Client: My target is a YCII-related domain-containing protein from Actinomycetes: MKYMLLFMSPATDGEAGNGCTFEDWVRYDREMKDAGIWVSGHPLQDLTTCTTVQVSPDGERTITDGPFAETREVLGGYDIIDVPNLDVALEWAARSPGAVASGSVQVRPVAEIEVEV

My starting minibinder is: SSLKDIIIEIIKEMVEELYKELMELLEENIKENEGEEREIYKRTMEFAIMVYNEYKNGEISPEIALQLLLIVMELVEKYIEEENQ

The two are predicted to dock like this:
């Protein structure tokens, strides 16, 4: 089944705000292709939405899910994947650099045209 | 099949119309806004242009292009609604 992964970024994340790098997206793209699930897409959004996050002086910090400000989100990229079901699509969405950092991923099924012959 | 071909042509026409409508709406909102608001519309416009170019290059199907542009329209409508609140 085909699913659309929509990579959303906060509009106000700035240069240091998103916590992921271009190399993270390259690795993610490679993992999808190596798994044989990638159909099409442009997952590399705007490079300005990816930055390196510094570790705080507290050492390892589980960044709290403190309220993501009620800021608008922009759609910066997408992938089309072919996986067995929604649960698998959600697992791949959760692994994305955007979902791990400050962004989010919306998952939608791809509408297909069915025509009888 | 001729039915599938007809449906695909209708979808292609819908892609063209939706893209034109999106570009006009986004250009208007880019002109009418400043700062962060303007930047949000610019980034959204860049995504729509990328989708249309991929469609024109045959990299994505008309069906996928239509779905993506409908999602862009959904976001633009959300941005406009939020500005009025």
């Amino acid at each position: 089944m085909k699913y659309m992964l929509l990579f959303m970024s906060p509009a106000t994340d700035g240069e240091a705000g998103n916590g992921c790098t271009f190399e993270d997206w390259v690795r993610y793209d490679r993992e999808m292709k190596d798994a044989g699930i990638w159909v099409s897409g442009h997952p590399l959004q705007d490079l300005t939405t990816c930055t390196t996050v510094q570790v705080s002086p507290d050492g390892e910090r589980t960044i709290t899910d403190g309220p993501f400000a009620e800021t608008r989100e922009v759609l910066g990229g997408y992938d089309i994947i072919d996986v067995p079901n929604l649960d698998v699509a959600l697992e791949w969405a959760a692994r994305s650099p955007g979902a791990v950092a400050s962004g989010s991923v919306q998952v939608r099924p791809v509408a297909e045209i069915e025509v009888e012959v | 099949s001729s039915l599938k071909d007809i449906i695909i042509e209708i979808i292609k026409e819908m892609v063209e119309e939706l893209y034109k409508e999106l570009m006009e709406l986004l250009e208007e909102n880019i002109k009418e806004n400043e700062g962060e608001e303007r930047e949000i519309y610019k980034r959204t416009m860049e995504f729509a242009i990328m989708v249309y170019n991929e469609y024109k290059n045959g990299e994505i199907s008309p069906e996928i292009a239509l779905q993506l542009l409908l999602i862009v329209m959904e976001l633009v409508e959300k941005y406009i609604e939020e500005e009025n609140q």

Consultant: All structures and outcomes here are computed predictions, with nothing measured in a lab.

Client: If I introduce I64R+I71R, does binding go down?

Consultant: Yes, predicted binding drops sharply. In binder helix 3, I64 rests against the target's I80, and I71 against its L6 and R108. The candidate cannot be placed reliably, perhaps because two bulky, charged residues suit this largely greasy surface poorly.

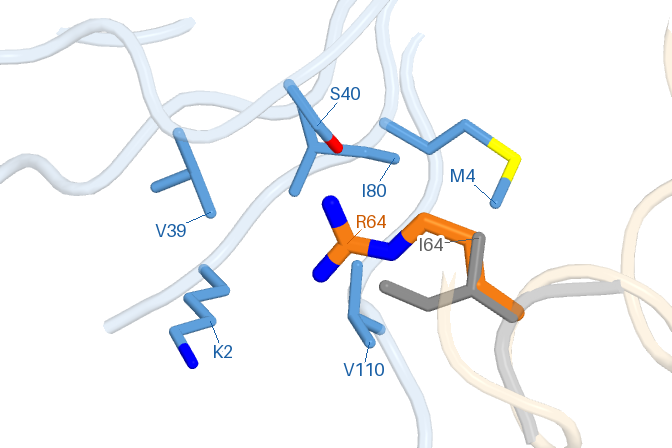
I64R overlaid on the parent's pose near target M4, I80 and V110, with old side chains gray, new ones orange and target residues blue. These views use one predicted model apiece and draw its polar contacts as dashes; the text goes by what most predictions agree on, which may be fewer bonds.

Client: Does L75N+E82V leave binding unchanged?

Consultant: No, predicted binding goes down. The binder's L75 sits against target M8 and L75, whereas asparagine only grazes target F68 and L75. Valine loses E82's salt bridge to target R72. Either loss in helix 3 could be responsible.

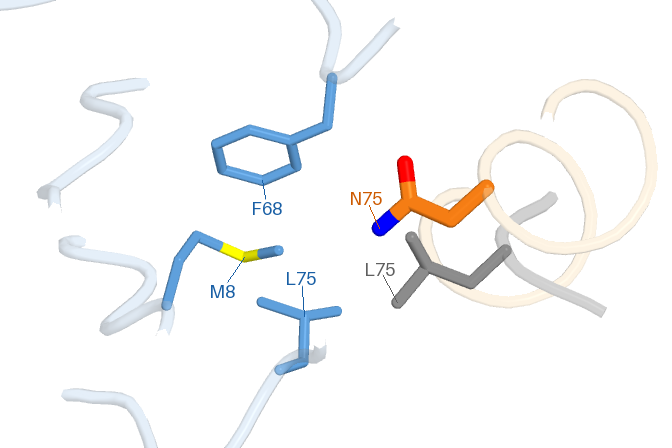
L75N beside target M8, F68 and L75.

Client: How would you classify the effect of L3W+Q67V on binding?

Consultant: Greatly decreased, by prediction. L3 in helix 1 touches target V115, and Q67 in helix 3 hydrogen-bonds to the backbone of target A111. Valine cannot make that bond and tryptophan may be too large, but no dependable pose emerges to tell.

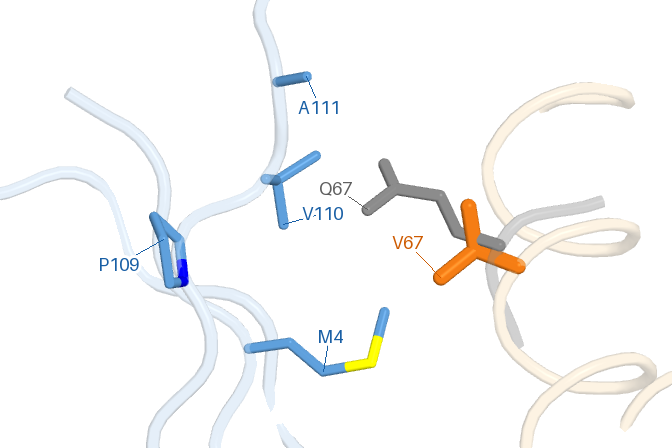
Q67V near target M4, V110 and A111.

Client: Is I6K+I7K worth synthesizing for tighter binding?

Consultant: Likely yes, as predicted binding is far stronger. In helix 1, I6 has no lasting contact and I7 leans on target I113. Now K6 reaches target V117, while K7 forms a salt bridge with E112, hydrogen-bonds to the I113 backbone and touches V115. Binder L3 shifts from V115 to V117, and I10 gains both. Lysine's long stem and charged tip plausibly suit this greasy, acidic tail. This becomes the parent sequence.

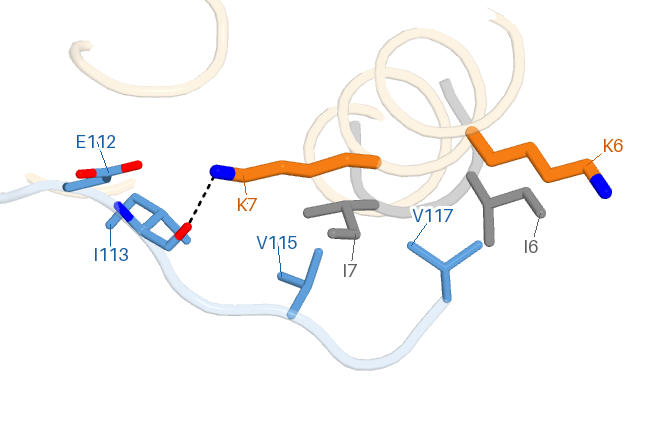
I6K+I7K with target E112, I113, V115 and V117.

Client: Is E83A a stronger or weaker binder than the parent sequence?

Consultant: Neither, it is modelled about on par. By now E83 in helix 3 only brushes target R72, so alanine probably has little to lose. The parent sequence stays.

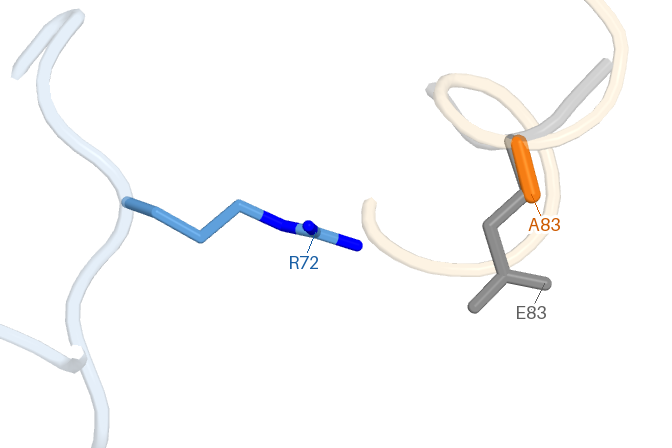
E83A near target R72.

Client: If I introduce I64M+L68N, does binding drop?

Consultant: Yes, steeply in the prediction. I64 nestles against target I80 and V110, and L68 against M4 and Y78. The candidate has no trustworthy pose. Polar asparagine may be a poor fit for this hydrophobic patch, though methionine could share the blame.

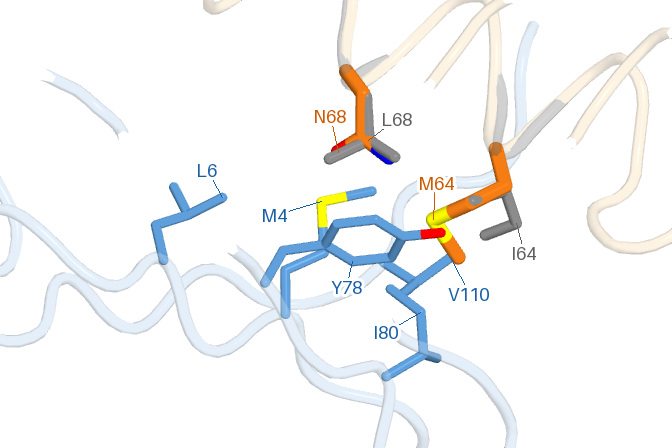
I64M+L68N overlaid on the parent's pose, with target M4, Y78, I80 and V110.

Client: Does R43K+Q67E leave binding as it is?

Consultant: No, computed binding falls. In helix 2, lysine keeps R43's contact with target V74 but exchanges a salt bridge to D46 for a hydrogen bond to the A11 backbone. E67 still bonds to target A111 but loses I113. Its charge may be unwelcome beside target M4, although neither mutation is isolated.

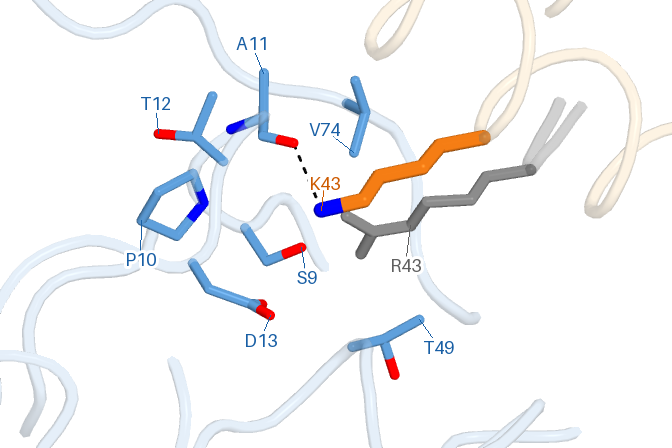
R43K near target A11, D13 and V74.

Client: Classify I40M: increased, decreased or unchanged binding?

Consultant: Essentially unchanged, as predicted. Methionine in helix 2 covers the same target residues as isoleucine, A11, R72 and V74, so either hydrophobic shape seems acceptable. It is not carried forward.

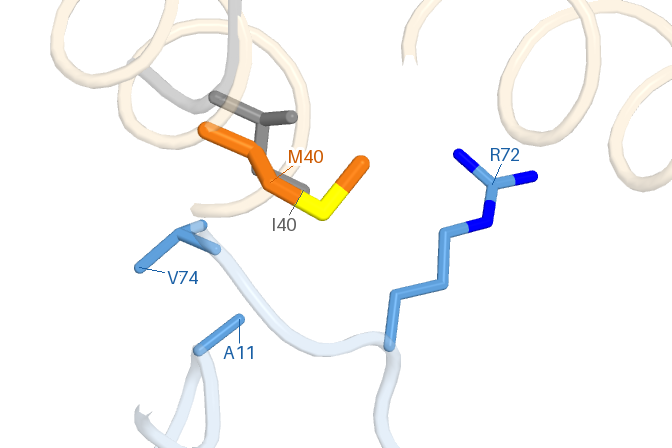
I40M against target A11, R72 and V74.

Client: Is E24K worth making?

Consultant: Probably not, since expected binding is about the same. Neither side chain at this helix 1 position holds a contact with the target, which likely explains why reversing the charge matters little.

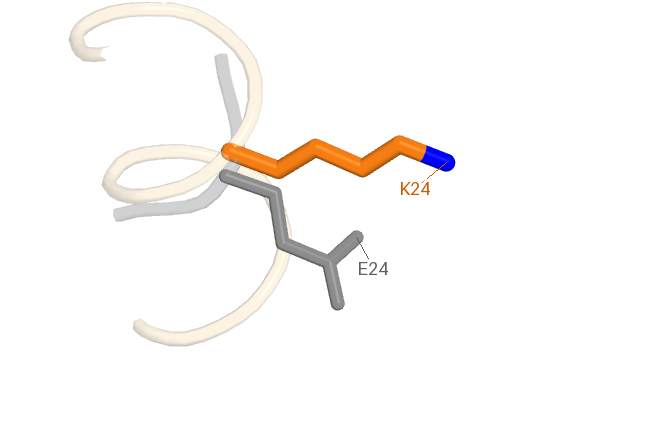
E24K, with no target residue close enough to draw.

Client: Is I10F stronger or weaker than the parent sequence?

Consultant: Weaker, in the model. I10 touches both target V115 and V117, but phenylalanine keeps only V115, and binder L3 loses V117 too. The rigid ring may fit this tail less well than a compact, branched side chain.

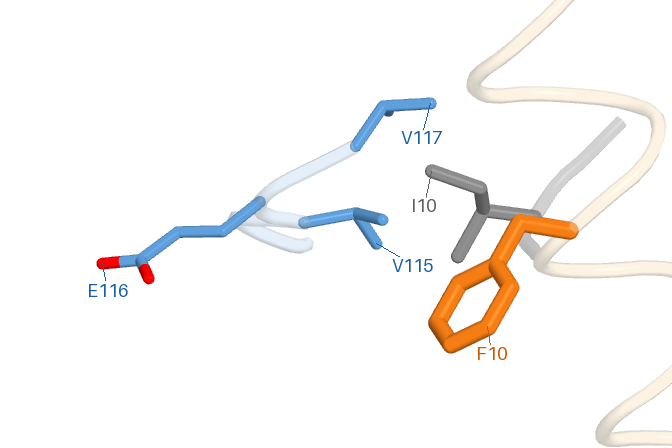
I10F beside target V115, E116 and V117.

Client: With F47L+M50Q, does binding go down?

Consultant: Yes, it is predicted to drop. F47 in helix 2 lies across target L75, G76, G77 and Y78. Leucine gains Q45 but leaves both glycines, whose exposed backbone probably suits a flat ring. Q50 hydrogen-bonds to target H42 but gives up methionine's contacts with Q45 and Y78. Either mutation could account for the decline.

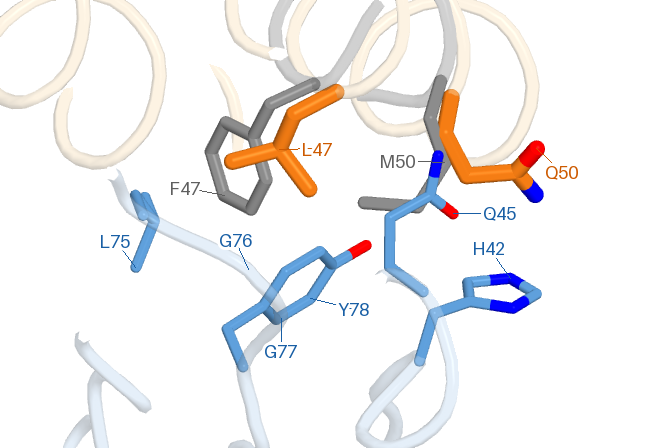
F47L+M50Q with target H42, Q45 and L75 through Y78.

Client: Does K7H+F47Y leave binding unchanged?

Consultant: No, predicted binding falls a long way, and the pose becomes uncertain. Histidine may lack the reach and charge for K7's links to target E112 and I113, while tyrosine adds a hydroxyl that the target's glycine patch may not accommodate.

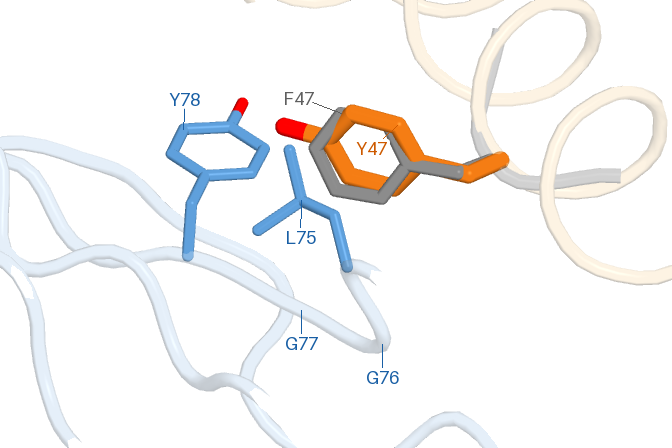
F47Y overlaid on the parent's pose, with target L75 through Y78.

Client: How do you classify E54D?

Consultant: Predicted binding is increased. E54 in helix 2 hydrogen-bonds to target Y78, whereas aspartate bonds to both Y78 and H42. Binder V51 and I60 also gain contact with Y78, and I71 with target M4. The shorter acid may allow a snugger fit. This is the new parent sequence.

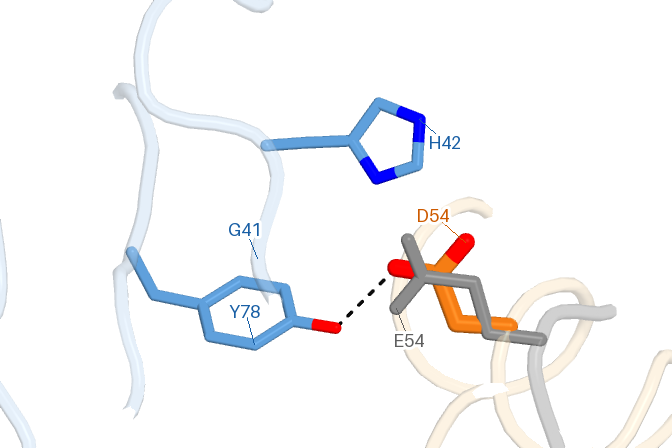
E54D with target H42 and Y78.

Client: Is S61E+L66Y worth synthesizing?

Consultant: Probably not, as modelled binding barely differs. The loop residue S61 has no regular partner, while glutamate pairs with target K2. In helix 3, tyrosine settles on target I113, which L66 only skims. These added contacts bring no clear gain, so the parent sequence stays.

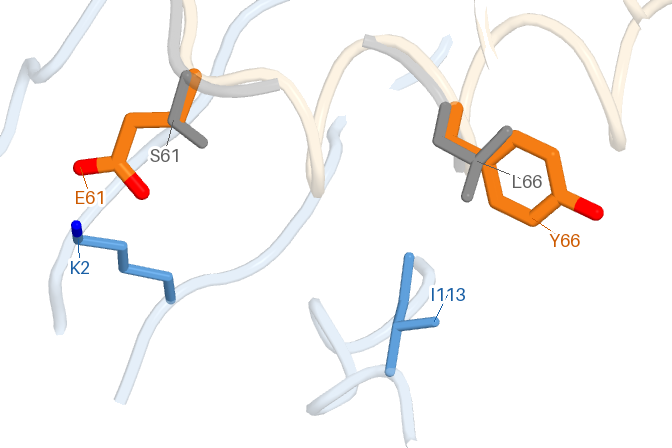
S61E+L66Y with target K2 and I113.

Client: Is K7I stronger or weaker than the parent sequence?

Consultant: Weaker, by prediction. In this parent, K7 hydrogen-bonds to the target's I113 backbone and rests on V115. Isoleucine hardly reaches either, and binder K6, I10 and Q67 each lose a contact with the tail. Since K6 is retained, this suggests K7 itself helps hold the tail in place.

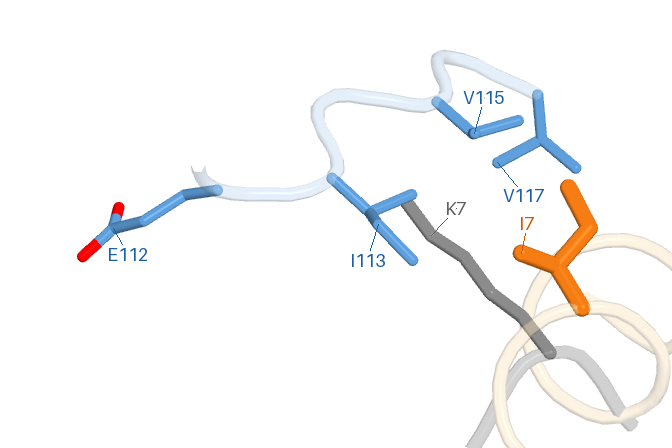
K7I near target E112, I113, V115 and V117.

Client: If I introduce L68F, does binding go down?

Consultant: Yes, computed binding drops. Phenylalanine keeps leucine's contacts with target M4 and Y78 and adds L6 and I80, while binder R43 loses its bond to the target's A11 backbone. The extra contacts do not explain the drop, though the ring may crowd the site.

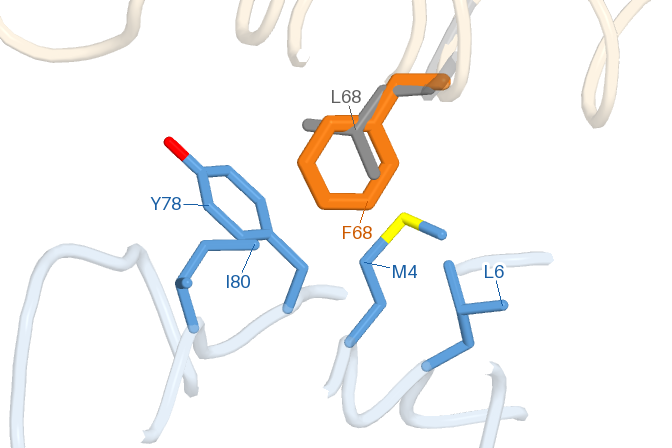
L68F among target M4, L6, Y78 and I80.

Client: Does R43K+I71V leave binding unchanged?

Consultant: Yes, it is predicted to hold about steady. Lysine loses R43's hydrogen bonds to target S9 and P10, keeps A11 and V74, and gains a salt bridge with D13. Valine retains target L6 and R108 but loses M4. This hints that Q67E drove the earlier R43K+Q67E decline, although the parent sequences differ. Neither mutation is kept.

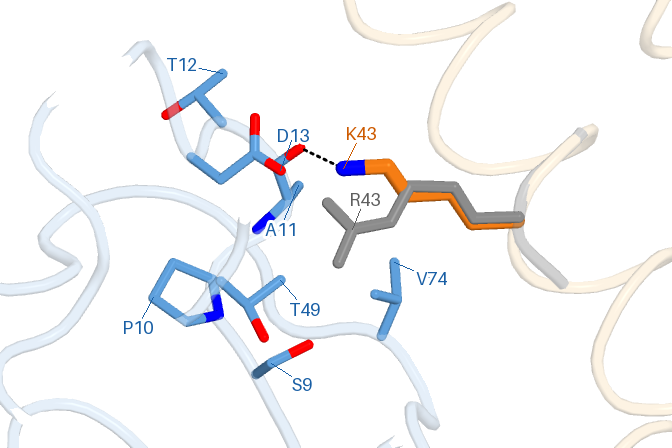
R43K near target S9, P10, A11, D13 and V74.

Client: Which design is best overall?

Consultant: The one carrying I6K+I7K+E54D, which has a confidently modelled interface and is predicted to bind far better than the start: SSLKDKKIEIIKEMVEELYKELMELLEENIKENEGEEREIYKRTMEFAIMVYNDYKNGEISPEIALQLLLIVMELVEKYIEEENQ

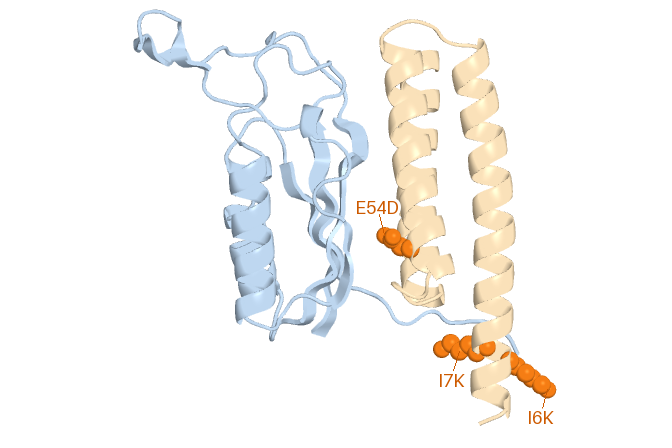
The final complex, with the target pale blue, the binder pale orange and side chains that differ from the start as orange spheres.

Client: What does this target want from a binder?

Consultant: The predictions favor hydrophobic side chains of the right size over the target's strands: binder I64, L68 and I71 on target M4, L6, Y78 and I80, and binder F47 and M50 over the glycine patch and H42. Polar partners border this core, with the short acid D54 bonding to target H42 and Y78, and neutral Q67 to the A111 backbone. Along the target's tail, they favor lysine at binder position 7, introduced together with K6, and isoleucine at 10. Binder E37 and E82 pair with target R72, and E74 with R108, though none is tested alone.

The predictions disfavor aromatic rings at binder positions 10 and 68, and isoleucine at 7. Charged or polar replacements at 64, 68, 71 and 75, and changes to F47 or Q67, also look risky, although that evidence comes from paired mutations. The substitutions tried at 24, 40 and 83 appear tolerated, and extra contacts alone do not guarantee stronger predicted binding.